Nanobody design against a phage protein from Oscillospiraceae bacterium

The target is a phage protein from Oscillospiraceae bacterium, possibly a single domain of it, and the binder is a nanobody (VHH). All structures and binding effects described here are computed, and none is a laboratory observation.

Target sequence: MKKTLKKLWNEYLLEECALIDTYEEKKLTQECGELHENANALLSKEQKEAVEKYVNALCELDALFAKKAFFKGCEFAVSFLIESWNFEK

Starting nanobody: QVQLQESGGGLVQAGGSLRVSCAASGRTSSIRIIAWFRQAPGKEREFLAAMYKYFGTSYGDSVRGRFTISRDYAKNSVDLQLDGLRPEDTAVYYCAAARRFSLEVTEEDVDYWGQGTQVTVSS

Modelled complex:
Amino acid sequence: MKKTLKKLWNEYLLEECALIDTYEEKKLTQECGELHENANALLSKEQKEAVEKYVNALCELDALFAKKAFFKGCEFAVSFLIESWNFEK
Amino acid sequence: QVQLQESGGGLVQAGGSLRVSCAASGRTSSIRIIAWFRQAPGKEREFLAAMYKYFGTSYGDSVRGRFTISRDYAKNSVDLQLDGLRPEDTAVYYCAAARRFSLEVTEEDVDYWGQGTQVTVSS
């Protein structure tokens, strides 16, 4: 079971979740782009490098959160279905 | 493992326009930046434009206002529209992809390169 869920996450759902296809995502991406341009205009080379390390670390945490959320959702759904199956017994 | 395929290069007269396209395939979910570079004969590779997964777009100073990077959802590609072309824009145009965020995209940030597409601007 865990091998199958890891395979589904790694081979299919990552690609689907990577799409920026909602209005809210596009709006936030535009806002982030404006902040990015401002940072490039204000920061020294060393300050840019520090920000890059920080942002890349946050991206790694976000990826771990997304994977954890998927597995927790699967655990909940399985538990819910098992309880529902036994409800009228 | 990401493969990049450029298309749309060719010959065009000065003042003309051309659109180059980059299609990415493979494990693209890890890509945070798609960028365009060019290299003219005898010159260093030059950054033109980048599209960031979460941070919009950025442009090199030499092409600001003339070139536009955009996503074509119908073709599922990242395109560079080349307007107001001049003979000095003659170069091989490369698609590039990076897995890590950077504020300014350089060659050192690039994880995957396309094979390039030739753009030739006649006088």

The site is mostly helical. In the starting model, CDR1 meets target L14 and E15, CDR2 lies against target I20, C32 and H36, and CDR3 covers target H36, N40, K48, V51, E52, V55 and N56. Numbering is sequential along each chain, so it does not follow an antibody scheme. Every change is made to the binder, and each step is compared with the working design, the best one up to that point.

Step 1. The predicted verdict on L103I is improved binding. Binder L103 in CDR3 sits among target H36, N40, K48, V51 and E52. Isoleucine is equally nonpolar but branches nearer the backbone, and it loses the side-chain contact with H36 and the backbone hydrogen bond to N40. Binder F101 now touches H36, while binder S29 loosens its hold on target E15. These contacts do not clearly explain the gain. L103I enters the working design.

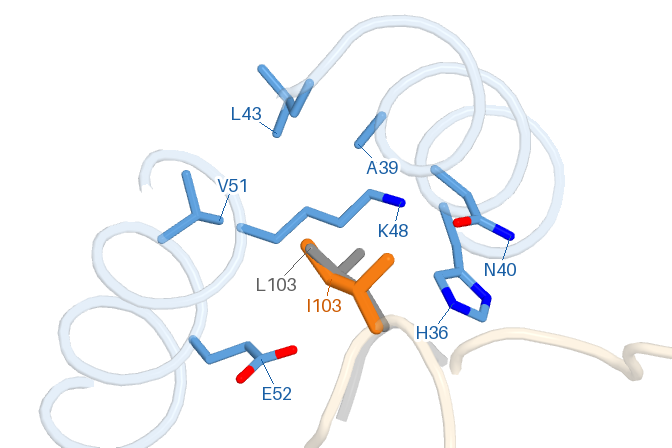
L103I among target H36, N40, K48, V51 and E52, with the old side chain in gray, the new one in orange and target residues in blue. Each close-up shows one of several predicted models, with close polar atoms joined by dashes; the text goes by what most predictions agree on, which may be fewer bonds.

Step 2. With R32K/Y52H/I103N, predicted binding goes down. Binder K32 still reaches target C59, but binder H52 does not keep the tyrosine's contact with target H36. N103 hydrogen-bonds to target H36, N40, E52 and the K48 backbone, yet no longer rests against V51, and binder E104 loses its salt bridge to K48. Burying an amide costs it its water, so the new bonds may not repay the lost nonpolar contact, although any of the three changes could be responsible. The variant is dropped.

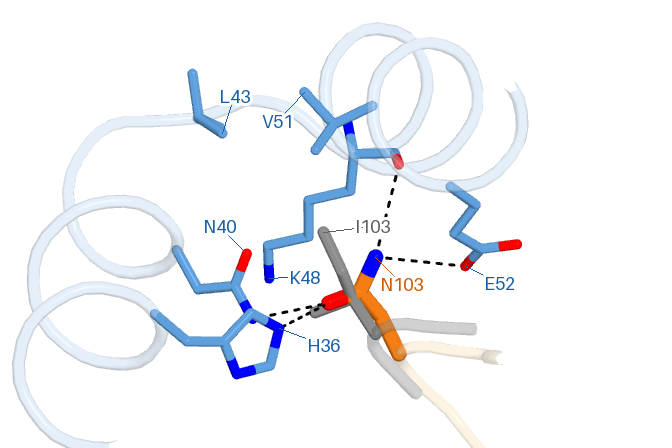
I103N with target H36, N40, K48, V51 and E52.

Step 3. Compared with the working design, the binder carrying Y52F/R100K/E104R shows a large loss of predicted affinity. It cannot be placed reliably on the target, so its contacts are unknown. The original residues touch target H36, N56 and K48, respectively. The first two substitutions are conservative, whereas E104R turns the salt-bridge partner of K48 into a like charge. Repulsion is a plausible but untested cause, and none of the changes is kept.

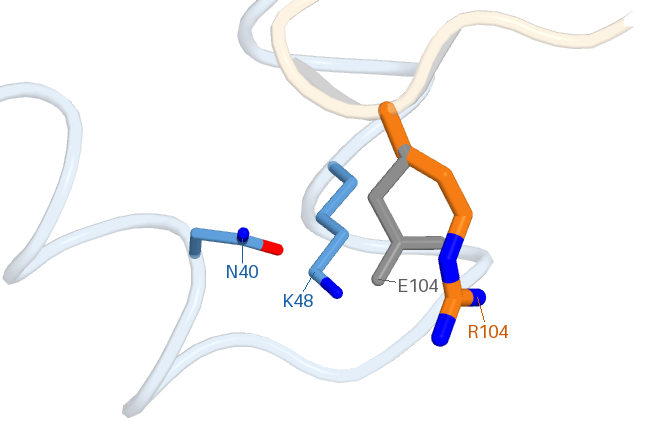
E104R near target N40 and K48, with the variant laid onto the earlier design's pose.

Step 4. The predicted effect of F101Y/I103F is that binding gets neither stronger nor weaker. Binder Y101 keeps the phenylalanine's contacts with target H36, E52, V55 and N56 and adds a hydrogen bond to H36. The ring of F103 reaches further than isoleucine, to target A39 and L43. Meanwhile the backbone bonds from binder 55 and 103 to H36 disappear. Gains and losses may cancel, and the working design stays as it is.

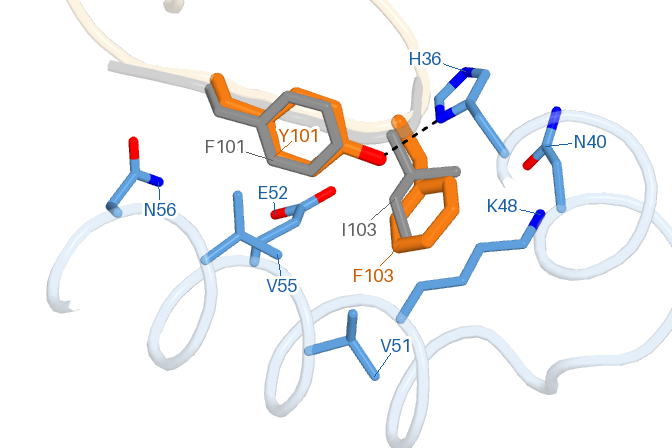
I103F and F101Y with target H36, N40, K48, V51, E52, V55 and N56.

Step 5. The R100G variant is predicted to bind more weakly than the working design. Binder R100 in CDR3 lies against target N56, which glycine only grazes. Removing the side chain gives up that contact and may also make the loop more flexible, just ahead of binder F101. Arginine stays.

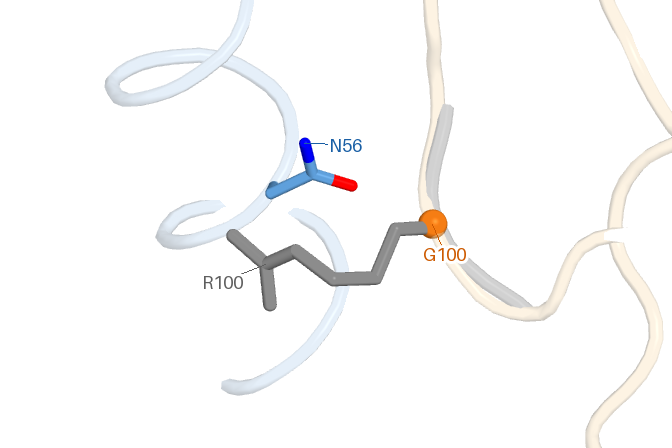
R100G beside target N56.

Step 6. For Y52M/G56N/F101I, the computed verdict is reduced binding. Binder M52 still touches target H36, and binder N56 gains contact with target C32 and G33 and a hydrogen bond to H36. I101 keeps target V55 and N56 but loses the ring's contacts with H36 and E52. The whole pose shifts: binder R64 pairs with target E37 and binder Y73 meets target L19, while binder Y54 leaves target I20. The missing ring may matter, but the shift obscures the cause. The variant is set aside.

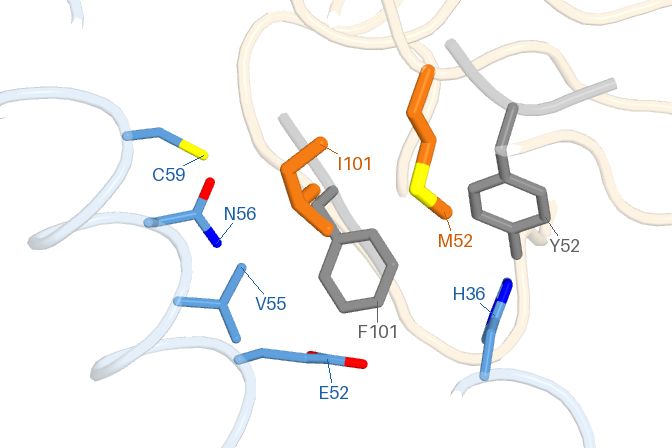
F101I and Y52M with target H36, E52, V55, N56 and C59.

Step 7. F55N/G56D/F101E sends predicted binding sharply down, and no dependable model of the complex emerges. The changes remove both the binder ring that lies on target C32 and H36 and the one that lies on target H36, E52 and V55. A glutamate at binder 101 would also face the nonpolar V55 and the acidic E52, a poor chemical match, though its share of the loss is unknown. Nothing is carried forward.

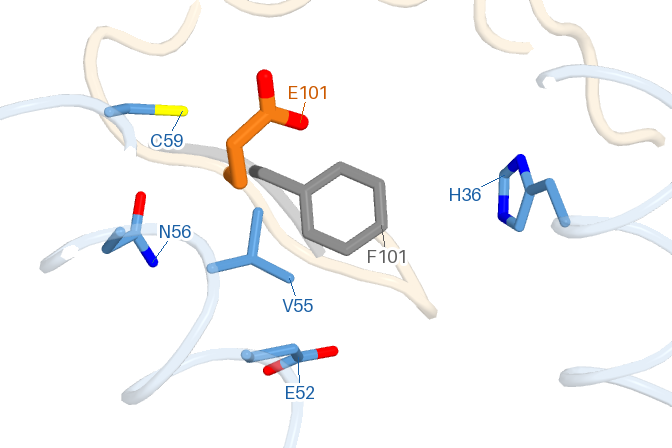
F101E with target H36, E52, V55, N56 and C59.

Step 8. The binder carrying Y52L/I103V shows a loss of predicted affinity. Binder L52 makes no lasting contact with the target. V103, one carbon smaller than isoleucine, no longer reaches target V51, and the backbone bonds from binder 55 and 103 to target H36 are gone. Both new side chains may be too short for their places. The working design still carries only L103I.

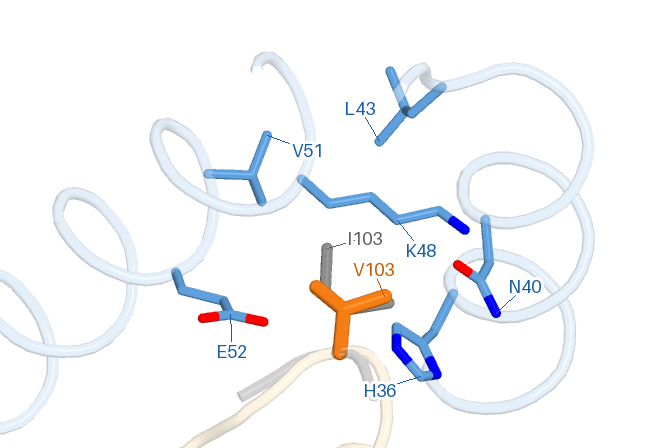
I103V with target H36, N40, K48, V51 and E52.

Step 9. The predicted effect of S29A/I103F/E104D is stronger binding. Binder A29 in CDR1 keeps target L14, settles against E15 and hydrogen-bonds to it through the backbone. F103 again extends to target H36, A39 and L43, and the shorter D104 preserves the salt bridge to target K48. Binder R27 also pairs with target E11. A better-filled pocket is an attractive explanation, but F103 brought no net gain in step 4, so the credit stays with the set. All three changes join the working design.

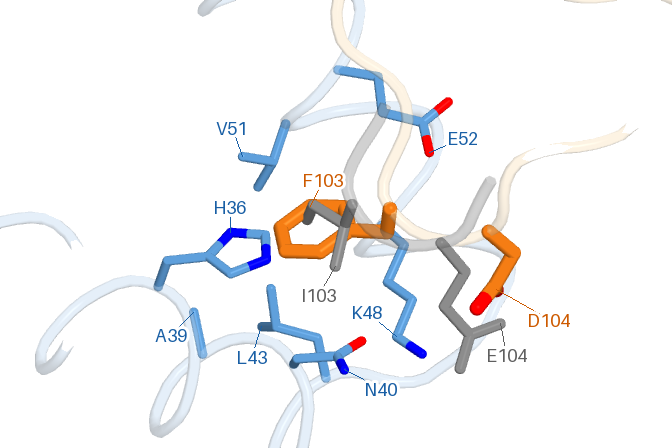
I103F and E104D with target H36, A39, N40, L43, K48, V51 and E52.

Step 10. The G26P/F103L variant is expected to bind more weakly than the working design. Binder 26 only brushes target E15, whether as glycine or proline. Returning to leucine at 103 gives up target A39, N40 and L43. This fits a preference for the larger ring, although proline could also strain the start of CDR1. Neither change is kept.

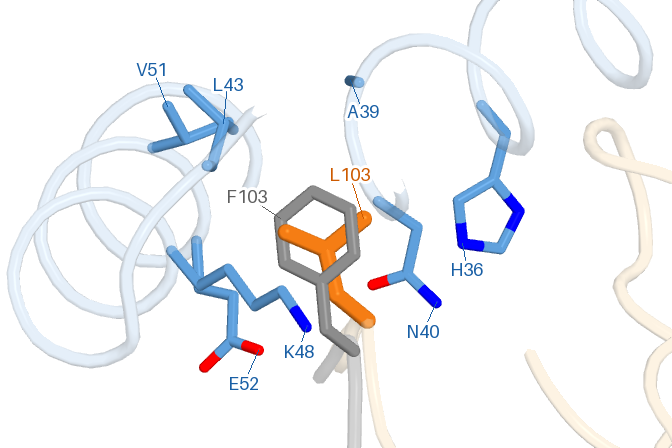
F103L with target H36, A39, N40, L43, K48, V51 and E52.

Step 11. The predicted verdict on R100Y is essentially unchanged binding. In the working design, binder R100 touches target N56 and forms a salt bridge with target E60. Tyrosine keeps the N56 contact but loses the bridge, and the pairing of binder R27 with target E11 also lapses. Taken with step 5, this suggests that bulk against N56 matters more than charge. R100 remains.

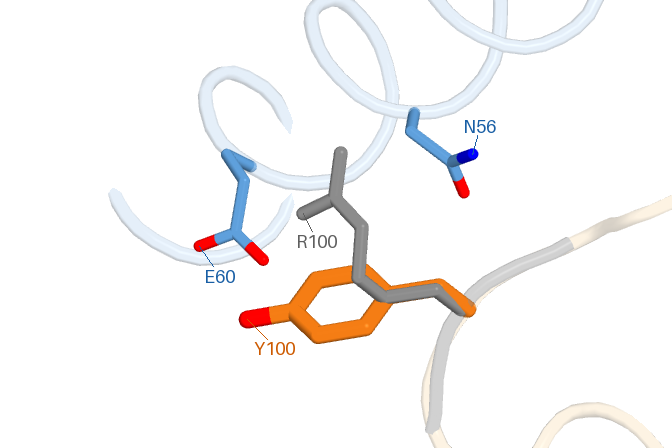
R100Y with target N56 and E60.

Step 12. With R27H/F103R, predicted binding falls steeply, and the model cannot settle on a trustworthy placement. R27H removes the arginine that pairs with target E11, but that bridge lapsed at no evident cost in step 11. F103R is the likelier culprit, since it would put a positive charge among target A39, L43 and V51 and close to K48. Both changes are discarded.

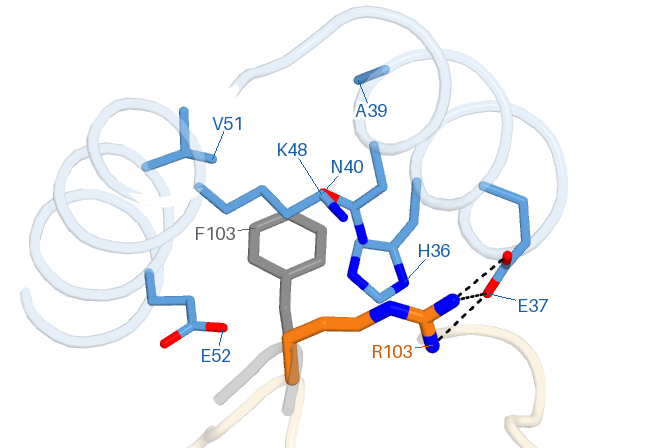
F103R with target H36, E37, A39, N40, K48, V51 and E52.

Step 13. The binder carrying Y52K/F55E shows a gain in predicted affinity. Both CDR2 positions face target H36. Binder K52 keeps that contact and adds a hydrogen bond, while binder E55 stays against H36 but loses target C32. Elsewhere, binder R27, R32 and R100 let go of target E11, C59 and E60, respectively. Long polar side chains may suit this side of the histidine, though the two changes are not separated. Both enter the working design.

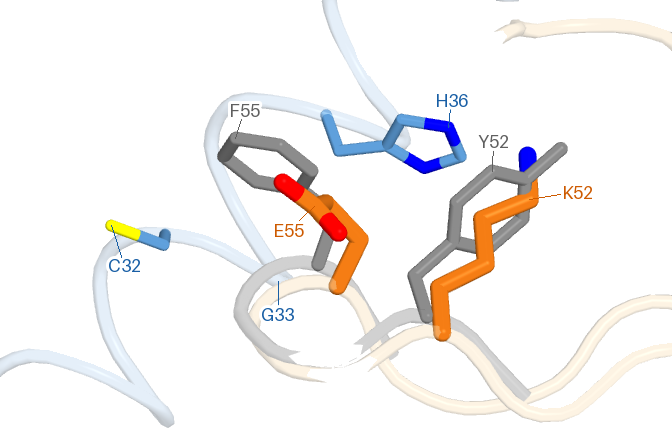
F55E and Y52K with target C32, G33 and H36.

Step 14. The predicted effect of Y54L/E55F/S102R is weaker binding. Binder Y54 rests on target I20 and shares a backbone hydrogen bond with target G33, whereas leucine only skims that surface. The restored binder F55 touches target C32, H36 and V55, and binder R102 forms a salt bridge with target E52. These additions do not compensate, which hints that Y54, E55 or both are valuable. The variant is dropped.

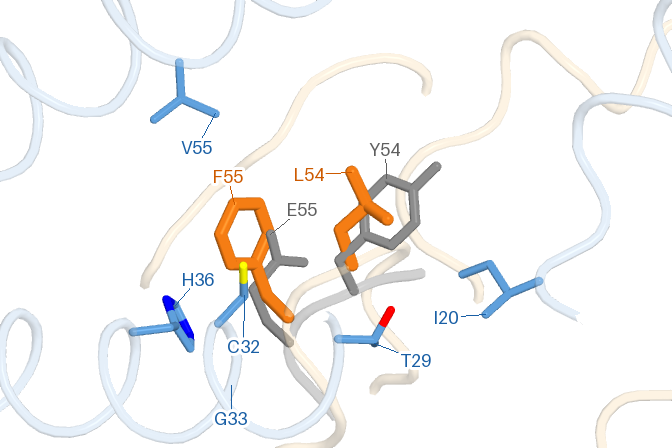
E55F and Y54L with target I20, T29, C32, G33, H36 and V55.

Step 15. The F101Y variant is predicted to bind more weakly than the working design. As in step 4, the added hydroxyl hydrogen-bonds to target H36 and the ring keeps its contacts. Here, however, binder K52 loses both its hydrogen bond and its contact with H36. The two side chains appear to compete for the histidine, so the new bond comes at the expense of an existing one. F101 stays.

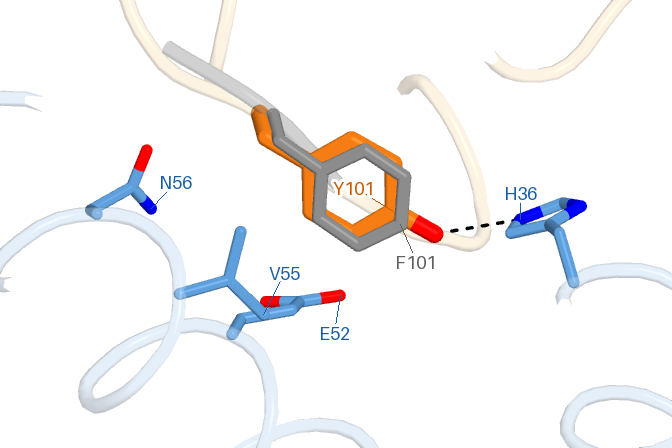
F101Y with target H36, E52, V55 and N56.

Step 16. For S102R, the computed verdict is binding about unchanged. Binder S102 hardly reaches target E52, while arginine lies against it and forms a salt bridge. Surface charge pairs often gain little over their interactions with water, which may be the case here. The result also points to the CDR2 changes as the source of the loss in step 14. Serine is retained.

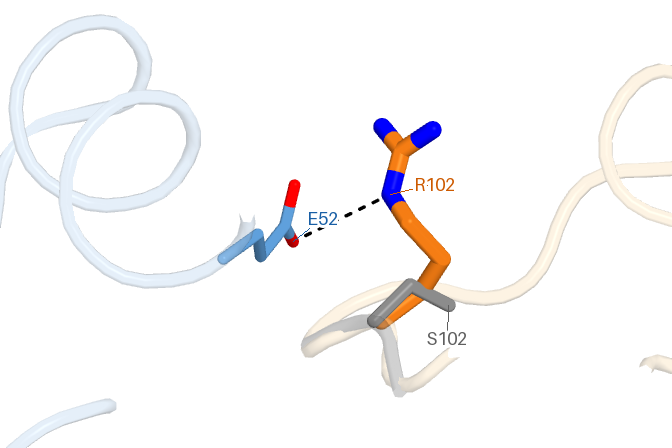
S102R beside target E52.

The best design overall is the one from step 13, which differs from the start by S29A/Y52K/F55E/L103F/E104D. It is predicted to bind far better than the starting nanobody, and its interface is modelled with moderate confidence.

Final nanobody: QVQLQESGGGLVQAGGSLRVSCAASGRTASIRIIAWFRQAPGKEREFLAAMKKYEGTSYGDSVRGRFTISRDYAKNSVDLQLDGLRPEDTAVYYCAAARRFSFDVTEEDVDYWGQGTQVTVSS

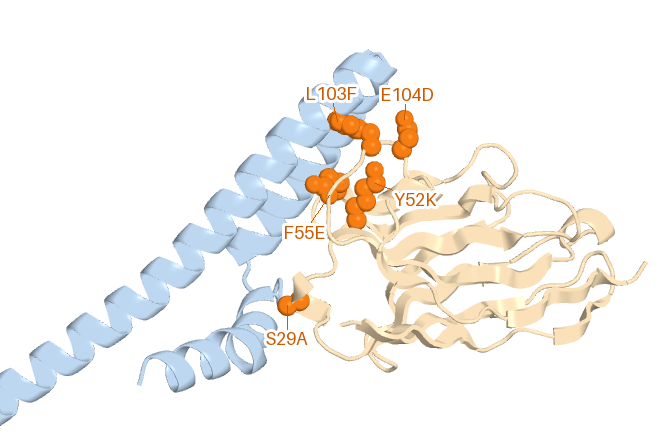
The whole final complex, with the target in pale blue, the binder in pale orange and the side chains that differ from the start as orange spheres.

The predictions favor an interface carried by CDR3. Binder 103 suits a large nonpolar side chain, with phenylalanine reaching target A39, L43 and V51. Binder 101 suits phenylalanine against target H36, E52 and V55. Binder 104 suits an acid facing target K48, and binder 100 a bulky residue against target N56. In CDR2, the favored arrangement is K52 with E55 at target H36, and Y54 on target I20. In CDR1, T28 and A29 hold target E15, with A29 also touching L14. Several of these preferences rest on changes made together.

The predictions argue against glycine at binder 100 and against a hydroxyl at 101 when K52 already engages target H36. Less directly, they disfavor small, polar or charged residues at 103, loss of the ring at 101 or 54, and a positive charge at 104. Salt bridges to target E11, E52 and E60 appear to add little, and are not worth trading for the nonpolar fit of CDR3.